Biochemist: This site on a cyanobacterial HEPN domain-containing protein mixes exposed hydrocarbon with acidic side chains. How does a binder cover the first without stranding the second away from water? We start from a 73-residue minibinder.

Target: MDYLADTWTPLIVQYKTAGDLLLSSNNSEAVAMPAIFLYRQCVELLLKRHILVSLEILQFPFEEFAKGYQKKHSLDYLFCSCQQLIDRLDRCDRAPENVADAIAYFQNLDPDSVSLRYPLRSDGSLFQVTLTEEMLNSVRSHLEQIATFFYEQYLVLITGHCE

Starting binder: QDQFERIRRLIQRLKDALRRRVANDDDDDDDDDDDSEDDKELYKVLKEFQKELGLPDDDERVRRILRKMLKRA

Computed backbone of the complex, before any changes:
Amino acid sequence: MDYLADTWTPLIVQYKTAGDLLLSSNNSEAVAMPAIFLYRQCVELLLKRHILVSLEILQFPFEEFAKGYQKKHSLDYLFCSCQQLIDRLDRCDRAPENVADAIAYFQNLDPDSVSLRYPLRSDGSLFQVTLTEEMLNSVRSHLEQIATFFYEQYLVLITGHCE
Amino acid sequence: QDQFERIRRLIQRLKDALRRRVANDDDDDDDDDDDSEDDKELYKVLKEFQKELGLPDDDERVRRILRKMLKRA
Repeated sequence: MDYLADTWTPLIVQYKTAGDLLLSSNNSEAVAMPAIFLYRQCVELLLKRHILVSLEILQFPFEEFAKGYQKKHSLDYLFCSCQQLIDRLDRCDRAPENVADAIAYFQNLDPDSVSLRYPLRSDGSLFQVTLTEEMLNSVRSHLEQIATFFYEQYLVLITGHCE
Repeated sequence: QDQFERIRRLIQRLKDALRRRVANDDDDDDDDDDDSEDDKELYKVLKEFQKELGLPDDDERVRRILRKMLKRA
């Protein structure tokens, strides 16, 4: 009937909406770093929701999600995990190249959810991002590609097992 | 909180509409013959999800999703 993963959708929407509002504002440059962080967090939640629902369909207990994924921040790890679980489900598509590239974009920008929150990366190097209009448009486009794909595939997953 | 409730209702509407469509379908699959009322509800819910997520208004994408749901249901 109800997947626990369904409870994640409102927060995903909230992070996307907040990022969209900040980047569409008259002061988008002044709030660009927080907005990009909100988008990065939206991507992490999209991936985790997909993993959680996949595990629920495969009848794994929540402890498998909590142990292996809930506290992970690497988008590459989470995305790879999504693809492995999708291979087992036979109802959901693998991500196309443009979505994989978009996830890699965010992974390279903030690999551990530290670079967009603090002035230093995890290795102590100075975090530097050139905030241009082109960069902000790229961030919006990559997030939209990821969100559109996972919106579609999540709905396919949760309706494909209605028995 | 209001958004949380709206999304919960949309998910339930989607599941209910698909269950009705599948229960009324006495033949398998791959055929695009629609029972119009449940398919209209499914389409409507998918459009509402598009809006809730702030995604582009894309009717062709919604139709593609709907076809995938009915084919895999």

Structural biologist: All structures and outcomes here come from prediction, not measurement. The binder's first helix runs along the target's N-terminal region and also reaches target Leu155 and Thr159. Its second helix meets target Tyr151, and its third faces target Glu152 and Asp93. Each mutant is compared with the parent, the best design so far.

Biochemist: What happens with I11G and Q12K, in the first helix?

Structural biologist: The mutant ranks lower. Binder Ile11 rests against target Asp6, while position 12 only grazes target Asp2. Glycine removes a side chain and tends to loosen helices, a plausible cause, but the mutant cannot be placed reliably.

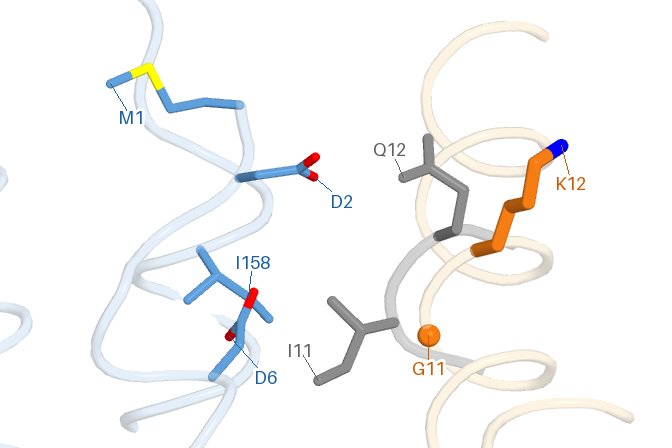
I11G and Q12K near target Asp2 and Asp6, with old side chains gray, new ones orange and target residues blue. Dashes in these pictures mark polar contacts in a single prediction; the description keeps to bonds found in a majority of the models.

Biochemist: And E52N with L53K, in the second helix?

Structural biologist: The modelled interaction gets weaker, with no dependable binding geometry. Binder Leu53 lies against target Val13 and Tyr151, whereas Glu52 hardly reaches the target. A charge probably suits that nonpolar patch poorly, although the asparagine could contribute.

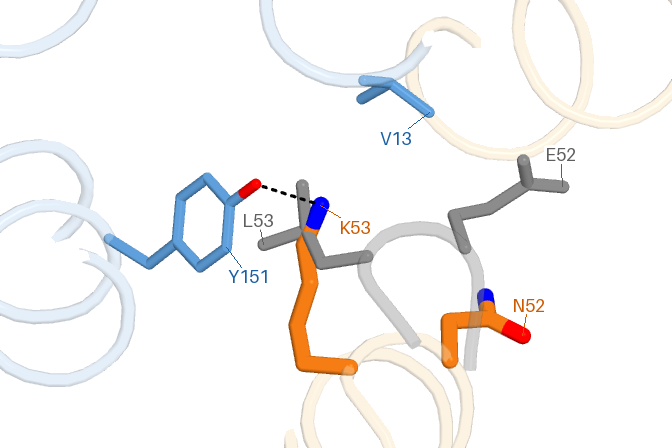
L53K and E52N beside target Val13 and Tyr151.

Biochemist: How about Q3R and I7N in the first helix, plus R72V in the third?

Structural biologist: The ranking is essentially unchanged. Binder Asn7 gives up isoleucine's packing on target Pro10 and Val13 but hydrogen-bonds to the backbone of target Asp6. Binder Arg3 makes only glancing contacts, and Val72 keeps target Arg91 while adding Gly160. Gains and losses may cancel.

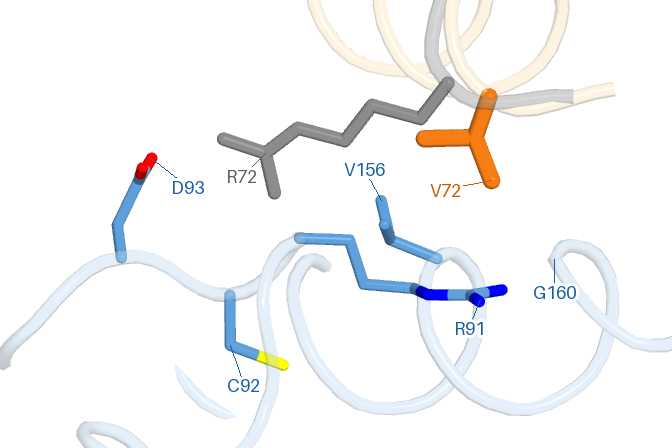
R72V near target Arg91 and Gly160.

Biochemist: What about I7E and L14E, with L55I in the loop after the second helix?

Structural biologist: This mutant ranks lower, and its placement is uncertain. In the parent, Ile7 covers target Thr9, Pro10 and Val13, Leu14 meets target Leu155 and Thr159, and Leu55 meets target Thr148 and Tyr151. Carboxylates are costly to dehydrate against such surfaces, though no substitution is isolated.

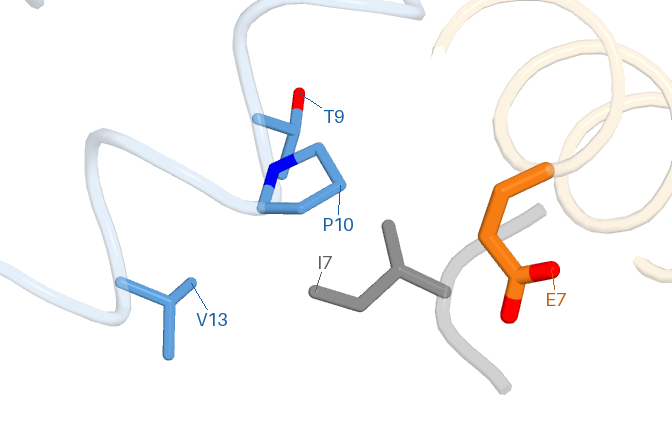
I7E, laid onto the earlier design's pose, by target Thr9, Pro10 and Val13.

Biochemist: Suppose we combine L55V with R61K, in the third helix?

Structural biologist: The predicted effect is negative. Binder Arg61 packs against target Thr148 and forms a salt bridge with Glu152; lysine keeps the charge with less reach. Valine, shorter than leucine, may fall short of target Tyr151. Without a trustworthy model of the complex, that remains inference.

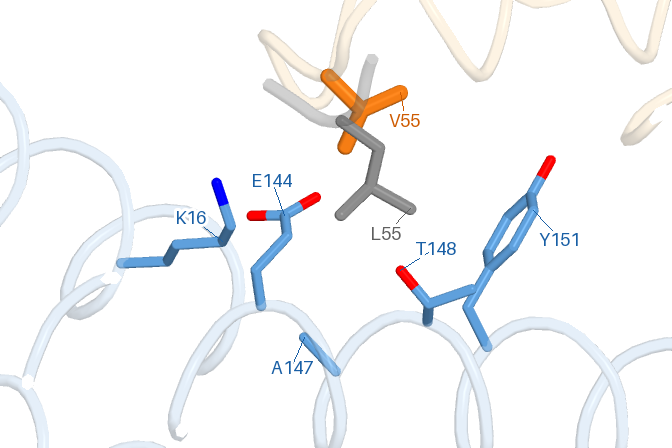
L55V near target Thr148 and Tyr151.

Biochemist: What do I11V and L53M do?

Structural biologist: The predicted effect is neutral. Binder Val11 touches target Ile158 instead of Asp6. Binder Met53 keeps target Tyr151 but trades Val13 and a backbone hydrogen bond to Lys16 for Thr9. Both positions seem to tolerate another hydrophobic shape.

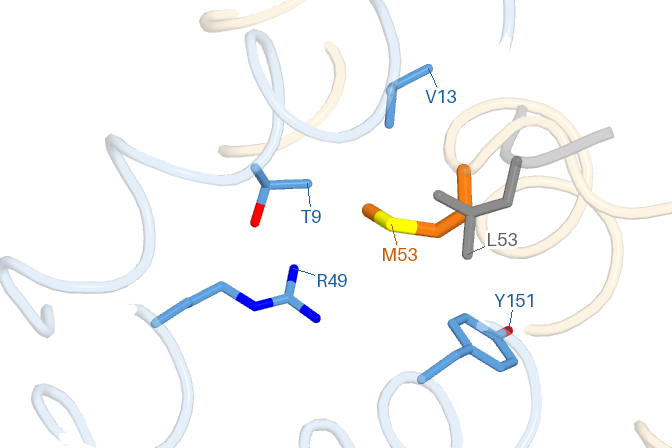
L53M among target Thr9, Val13 and Tyr151.

Biochemist: And K68R alone, in the third helix?

Structural biologist: It ranks about level with the parent. Arginine's broad guanidinium keeps lysine's salt bridge to target Asp93 and adds another to Glu152, while the side chain touches target Val156. Binder Met69 meanwhile shifts from target Leu155 to Thr159. Extra contacts need not bring a net gain.

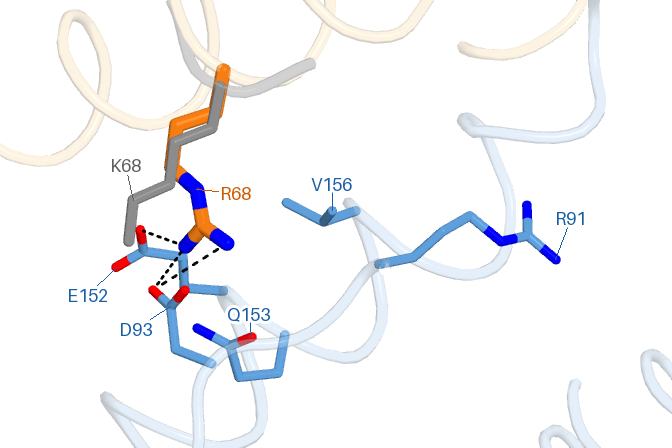
K68R with target Asp93, Glu152 and Val156.

Biochemist: What follows from K15P, in the first helix, together with K68E?

Structural biologist: The modelled interaction weakens, and no convincing arrangement emerges. Binder Lys15 pairs with target Asp2 and Asp6, and Lys68 with target Asp93. Proline removes a charge and disrupts helical hydrogen bonding, while glutamate sets acid against acid. Either could be responsible.

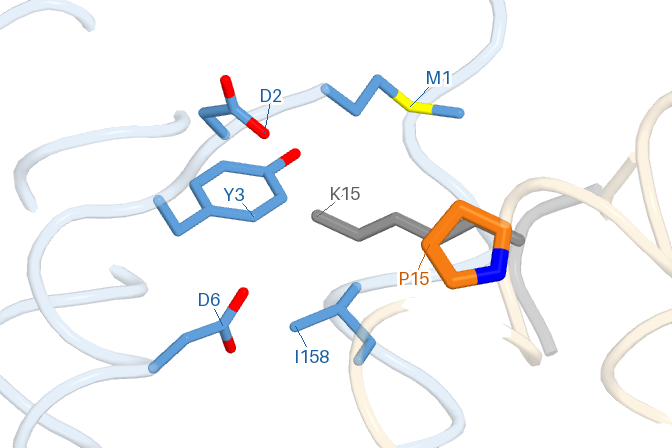
K15P near target Met1, Asp2 and Asp6.

Biochemist: How does I11V fare alongside L55F?

Structural biologist: The ranking hardly moves. Binder Val11 again finds target Ile158. The ring of binder Phe55 retains target Thr148 and Tyr151 and extends to Lys16 and Ala147, but binder Lys15 loses its bridge to target Asp6. There appears to be room for an aromatic, without evident benefit.

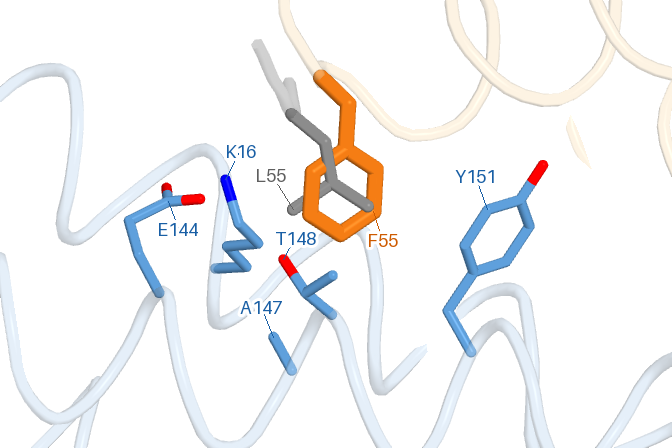
L55F among target Lys16, Ala147, Thr148 and Tyr151.

Biochemist: And L53V by itself?

Structural biologist: It ranks higher and becomes the parent. Valine keeps leucine's contacts with target Val13 and Tyr151, without the backbone bond to Lys16. Elsewhere, binder Gln3 gains target Pro10 and Gln14, and Ile11 gains target Ile158, although Lys15 loses its salt bridges. The compact side chain may let the first helix settle differently.

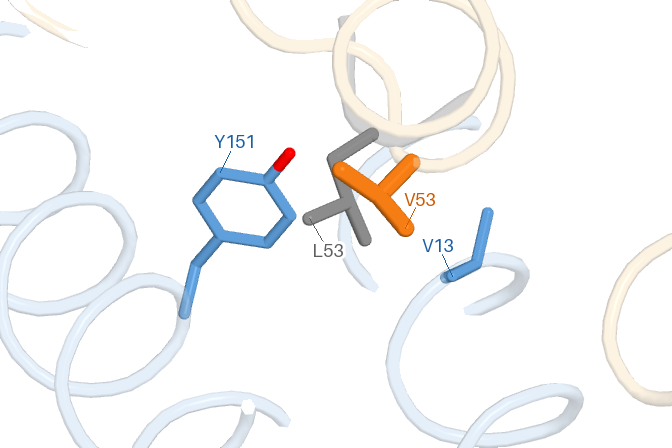
L53V against target Val13 and Tyr151.

Biochemist: What of L55D with R64M, in the third helix?

Structural biologist: The predicted effect is strongly negative, leaving no credible docked structure. Binder Leu55 sits against target Tyr151, and Arg64 bridges to target Glu152. Aspartate brings charge to a nonpolar contact and methionine cannot form an ion pair, so both may hurt.

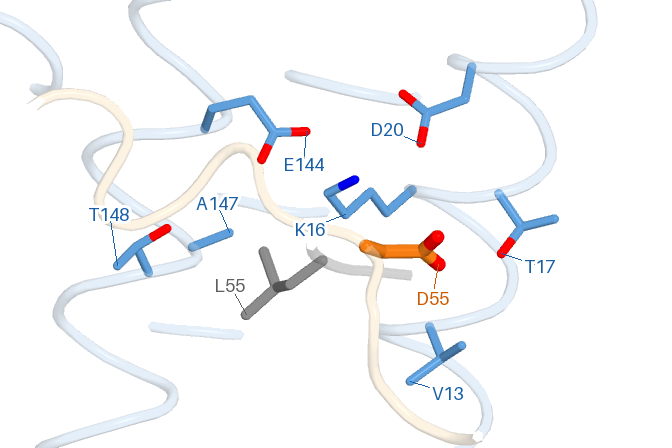
L55D, laid onto the earlier design's pose, near target Lys16, Glu144 and Ala147.

Biochemist: And R19Y, in the first helix, with E52Q?

Structural biologist: The mutant ranks lower. Binder Arg19 only brushes target Cys162, and tyrosine finds no lasting partner; position 52 skims target Val13 either way. Binder Lys15 loses its packing against target Cys162, but these small changes hardly explain the result.

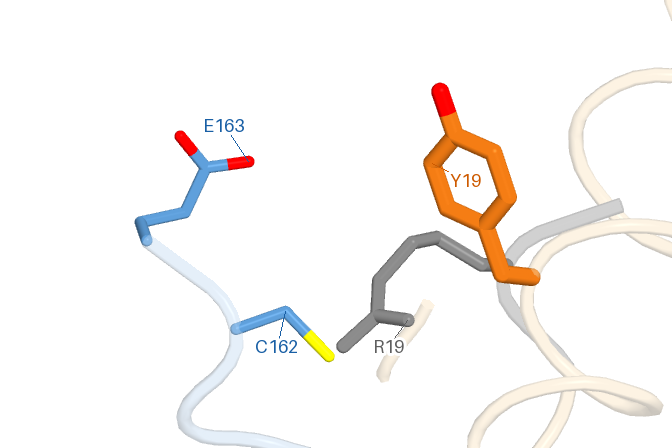
R19Y near target Cys162 and Glu163.

Biochemist: What if K68R comes with D35I, in the acidic loop?

Structural biologist: The modelled interaction gets stronger, and both are carried forward. Binder Arg68 retains target Asp93 and Val156, adding a salt bridge to Glu152 and a hydrogen bond to Gln153, while binder Arg61 releases target Glu152. Position 35 has no persistent target contact before or after. K68R alone was neutral on an earlier parent, so the credit cannot be assigned.

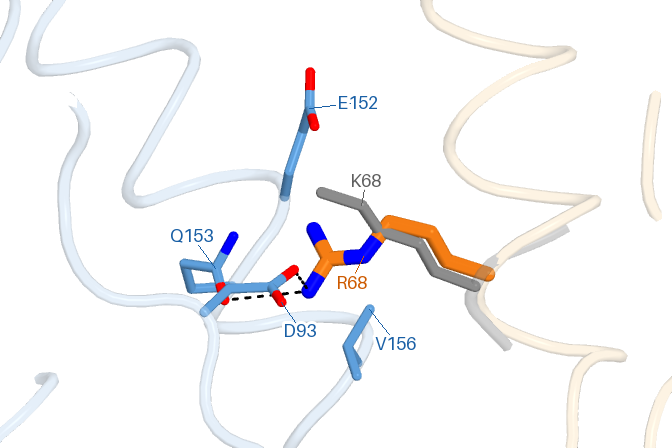
K68R with target Asp93, Glu152, Gln153 and Val156.

Biochemist: How do L55K and R64H compare?

Structural biologist: They rank far lower, and the binder's position is unresolved. Lysine replaces the leucine against target Tyr151, and histidine, shorter and mostly neutral, is a poor substitute for the arginine at target Glu152. Either charge at binder position 55 accompanies a large drop, but Arg64 is lost both times too.

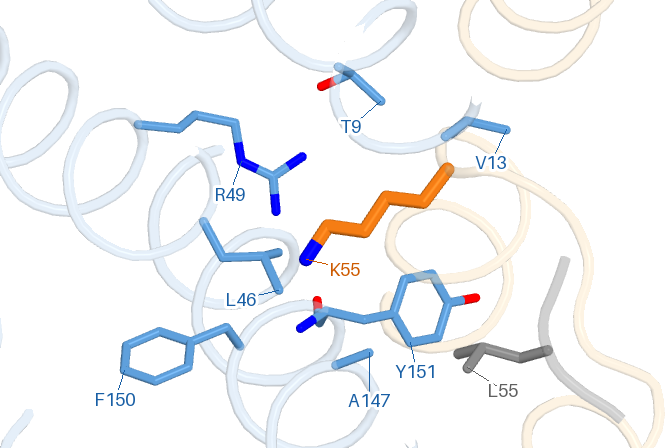
L55K, laid onto the earlier design's pose, near target Ala147, Phe150 and Tyr151.

Biochemist: What about F4L in the first helix and K40S in the second?

Structural biologist: The predicted effect is positive, making this the parent. Binder Phe4 touches target Thr7 and Pro10; leucine touches Asp6 and Thr7 instead. Binder Arg8 gains a salt bridge to target Asp6 and a hydrogen bond to the backbone of target Tyr3. The smaller neighbour may let it approach, though position 40, without a stable target contact, could act indirectly.

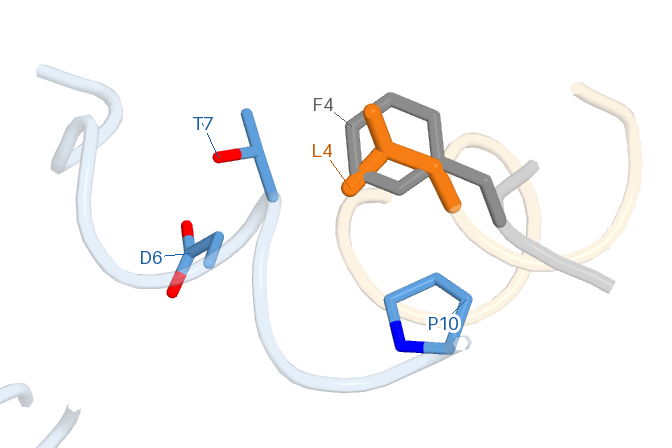
F4L beside target Asp6, Thr7 and Pro10.

Biochemist: And A73Q, at the binder's C-terminus?

Structural biologist: The predicted effect is negligible. Alanine and glutamine both just graze target Arg91, so the added amide probably stays in solvent.

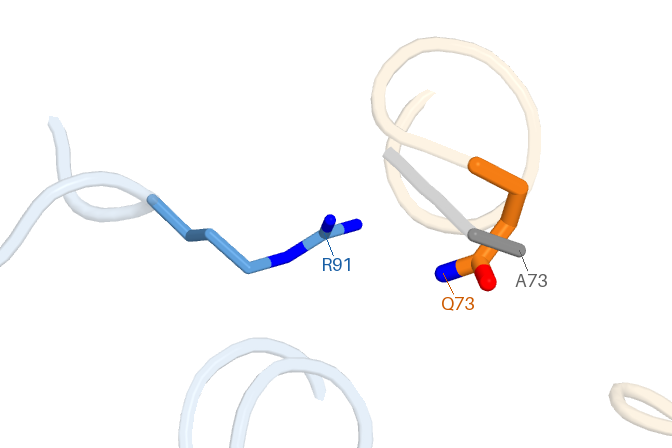
A73Q near target Arg91.

Biochemist: What happens with R8Y, R61L and A73W?

Structural biologist: The modelled interaction is weaker. Binder Tyr8 still touches target Asp6 but loses arginine's salt bridges to Asp2 and Asp6 and its bond to the Tyr3 backbone. Binder Leu61 keeps only packing on target Thr148, losing a hydrogen bond there and contact with Tyr151 and Glu152. Binder Trp73 gains packing and a backbone hydrogen bond at target Thr159, apparently too little to compensate.

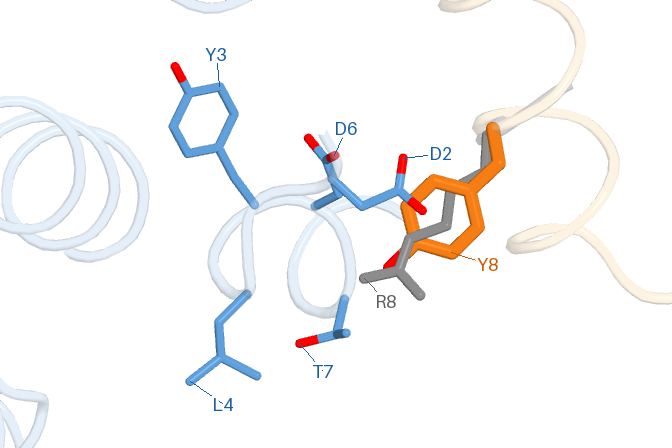
R8Y near target Asp2, Tyr3 and Asp6.

Biochemist: And I11L, R61K and R72S together?

Structural biologist: This mutant ranks higher and is kept. Binder Leu11 stays on target Ile158, while Lys15 gains that residue and Leu18 gains target Thr159. Binder Lys61 retains only target Thr148. Binder Ser72 keeps a backbone bond to target Arg91, shedding arginine's bridge to Asp93 but also its like-charge encounter with Arg91. Relieved repulsion may help, though nothing isolates it. R61K also appeared in a lower-ranking mutant, so its contribution is unclear.

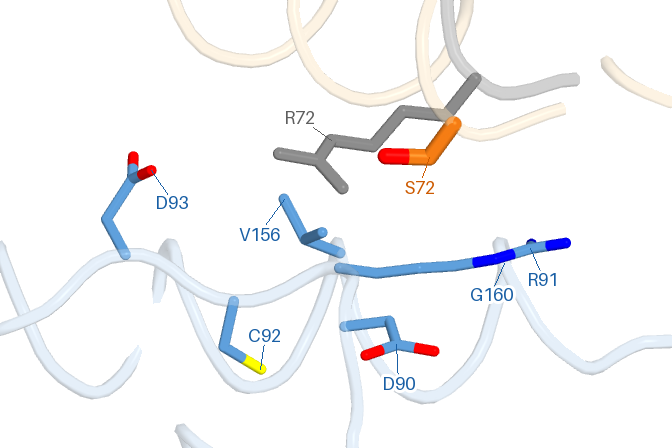
R72S near target Asp90, Arg91 and Asp93.

Biochemist: Which design comes out best overall?

Structural biologist: That one, carrying F4L, I11L, D35I, K40S, L53V, R61K, K68R and R72S. It ranks far higher than the start, and its interface is predicted with confidence.

Final binder: QDQLERIRRLLQRLKDALRRRVANDDDDDDDDDDISEDDSELYKVLKEFQKEVGLPDDDEKVRRILRRMLKSA

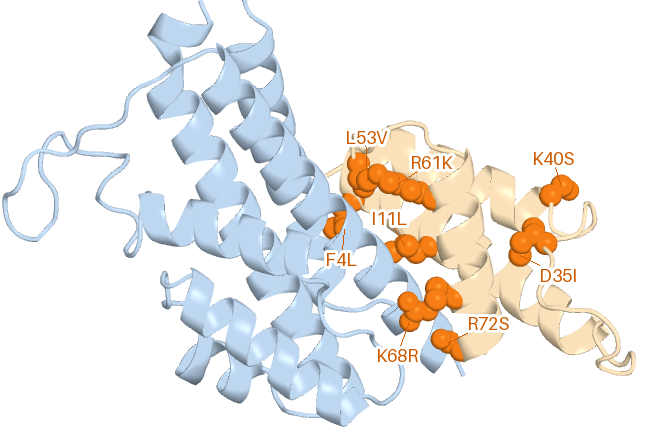
The final complex, with the target pale blue, the binder pale orange and side chains that differ from the start as orange spheres.

Biochemist: So what does this target want from a binder?

Structural biologist: The predictions favor a hydrophobic centre with positive charges beside the target's acids. Binder Phe49, Val53 and Leu55 gather around target Tyr151, with compact valine preferred at 53 and leucine or phenylalanine tolerated at 55. Aliphatic side chains at binder positions 11, 14 and 18 cover target Ile158 and Thr159. Around these, binder Arg8 pairs with target Asp2 and Asp6, Arg64 with target Glu152, and Arg68 with target Asp93. Small, uncharged serine suits binder position 72, beside target Arg91.

The predictions disfavor mutants that put charges at binder positions 7, 14, 53 or 55, place glycine or proline in the first helix, or remove the cations facing those acids. Most of that evidence comes from combined substitutions, so the overall pattern is firmer than the case for any single residue.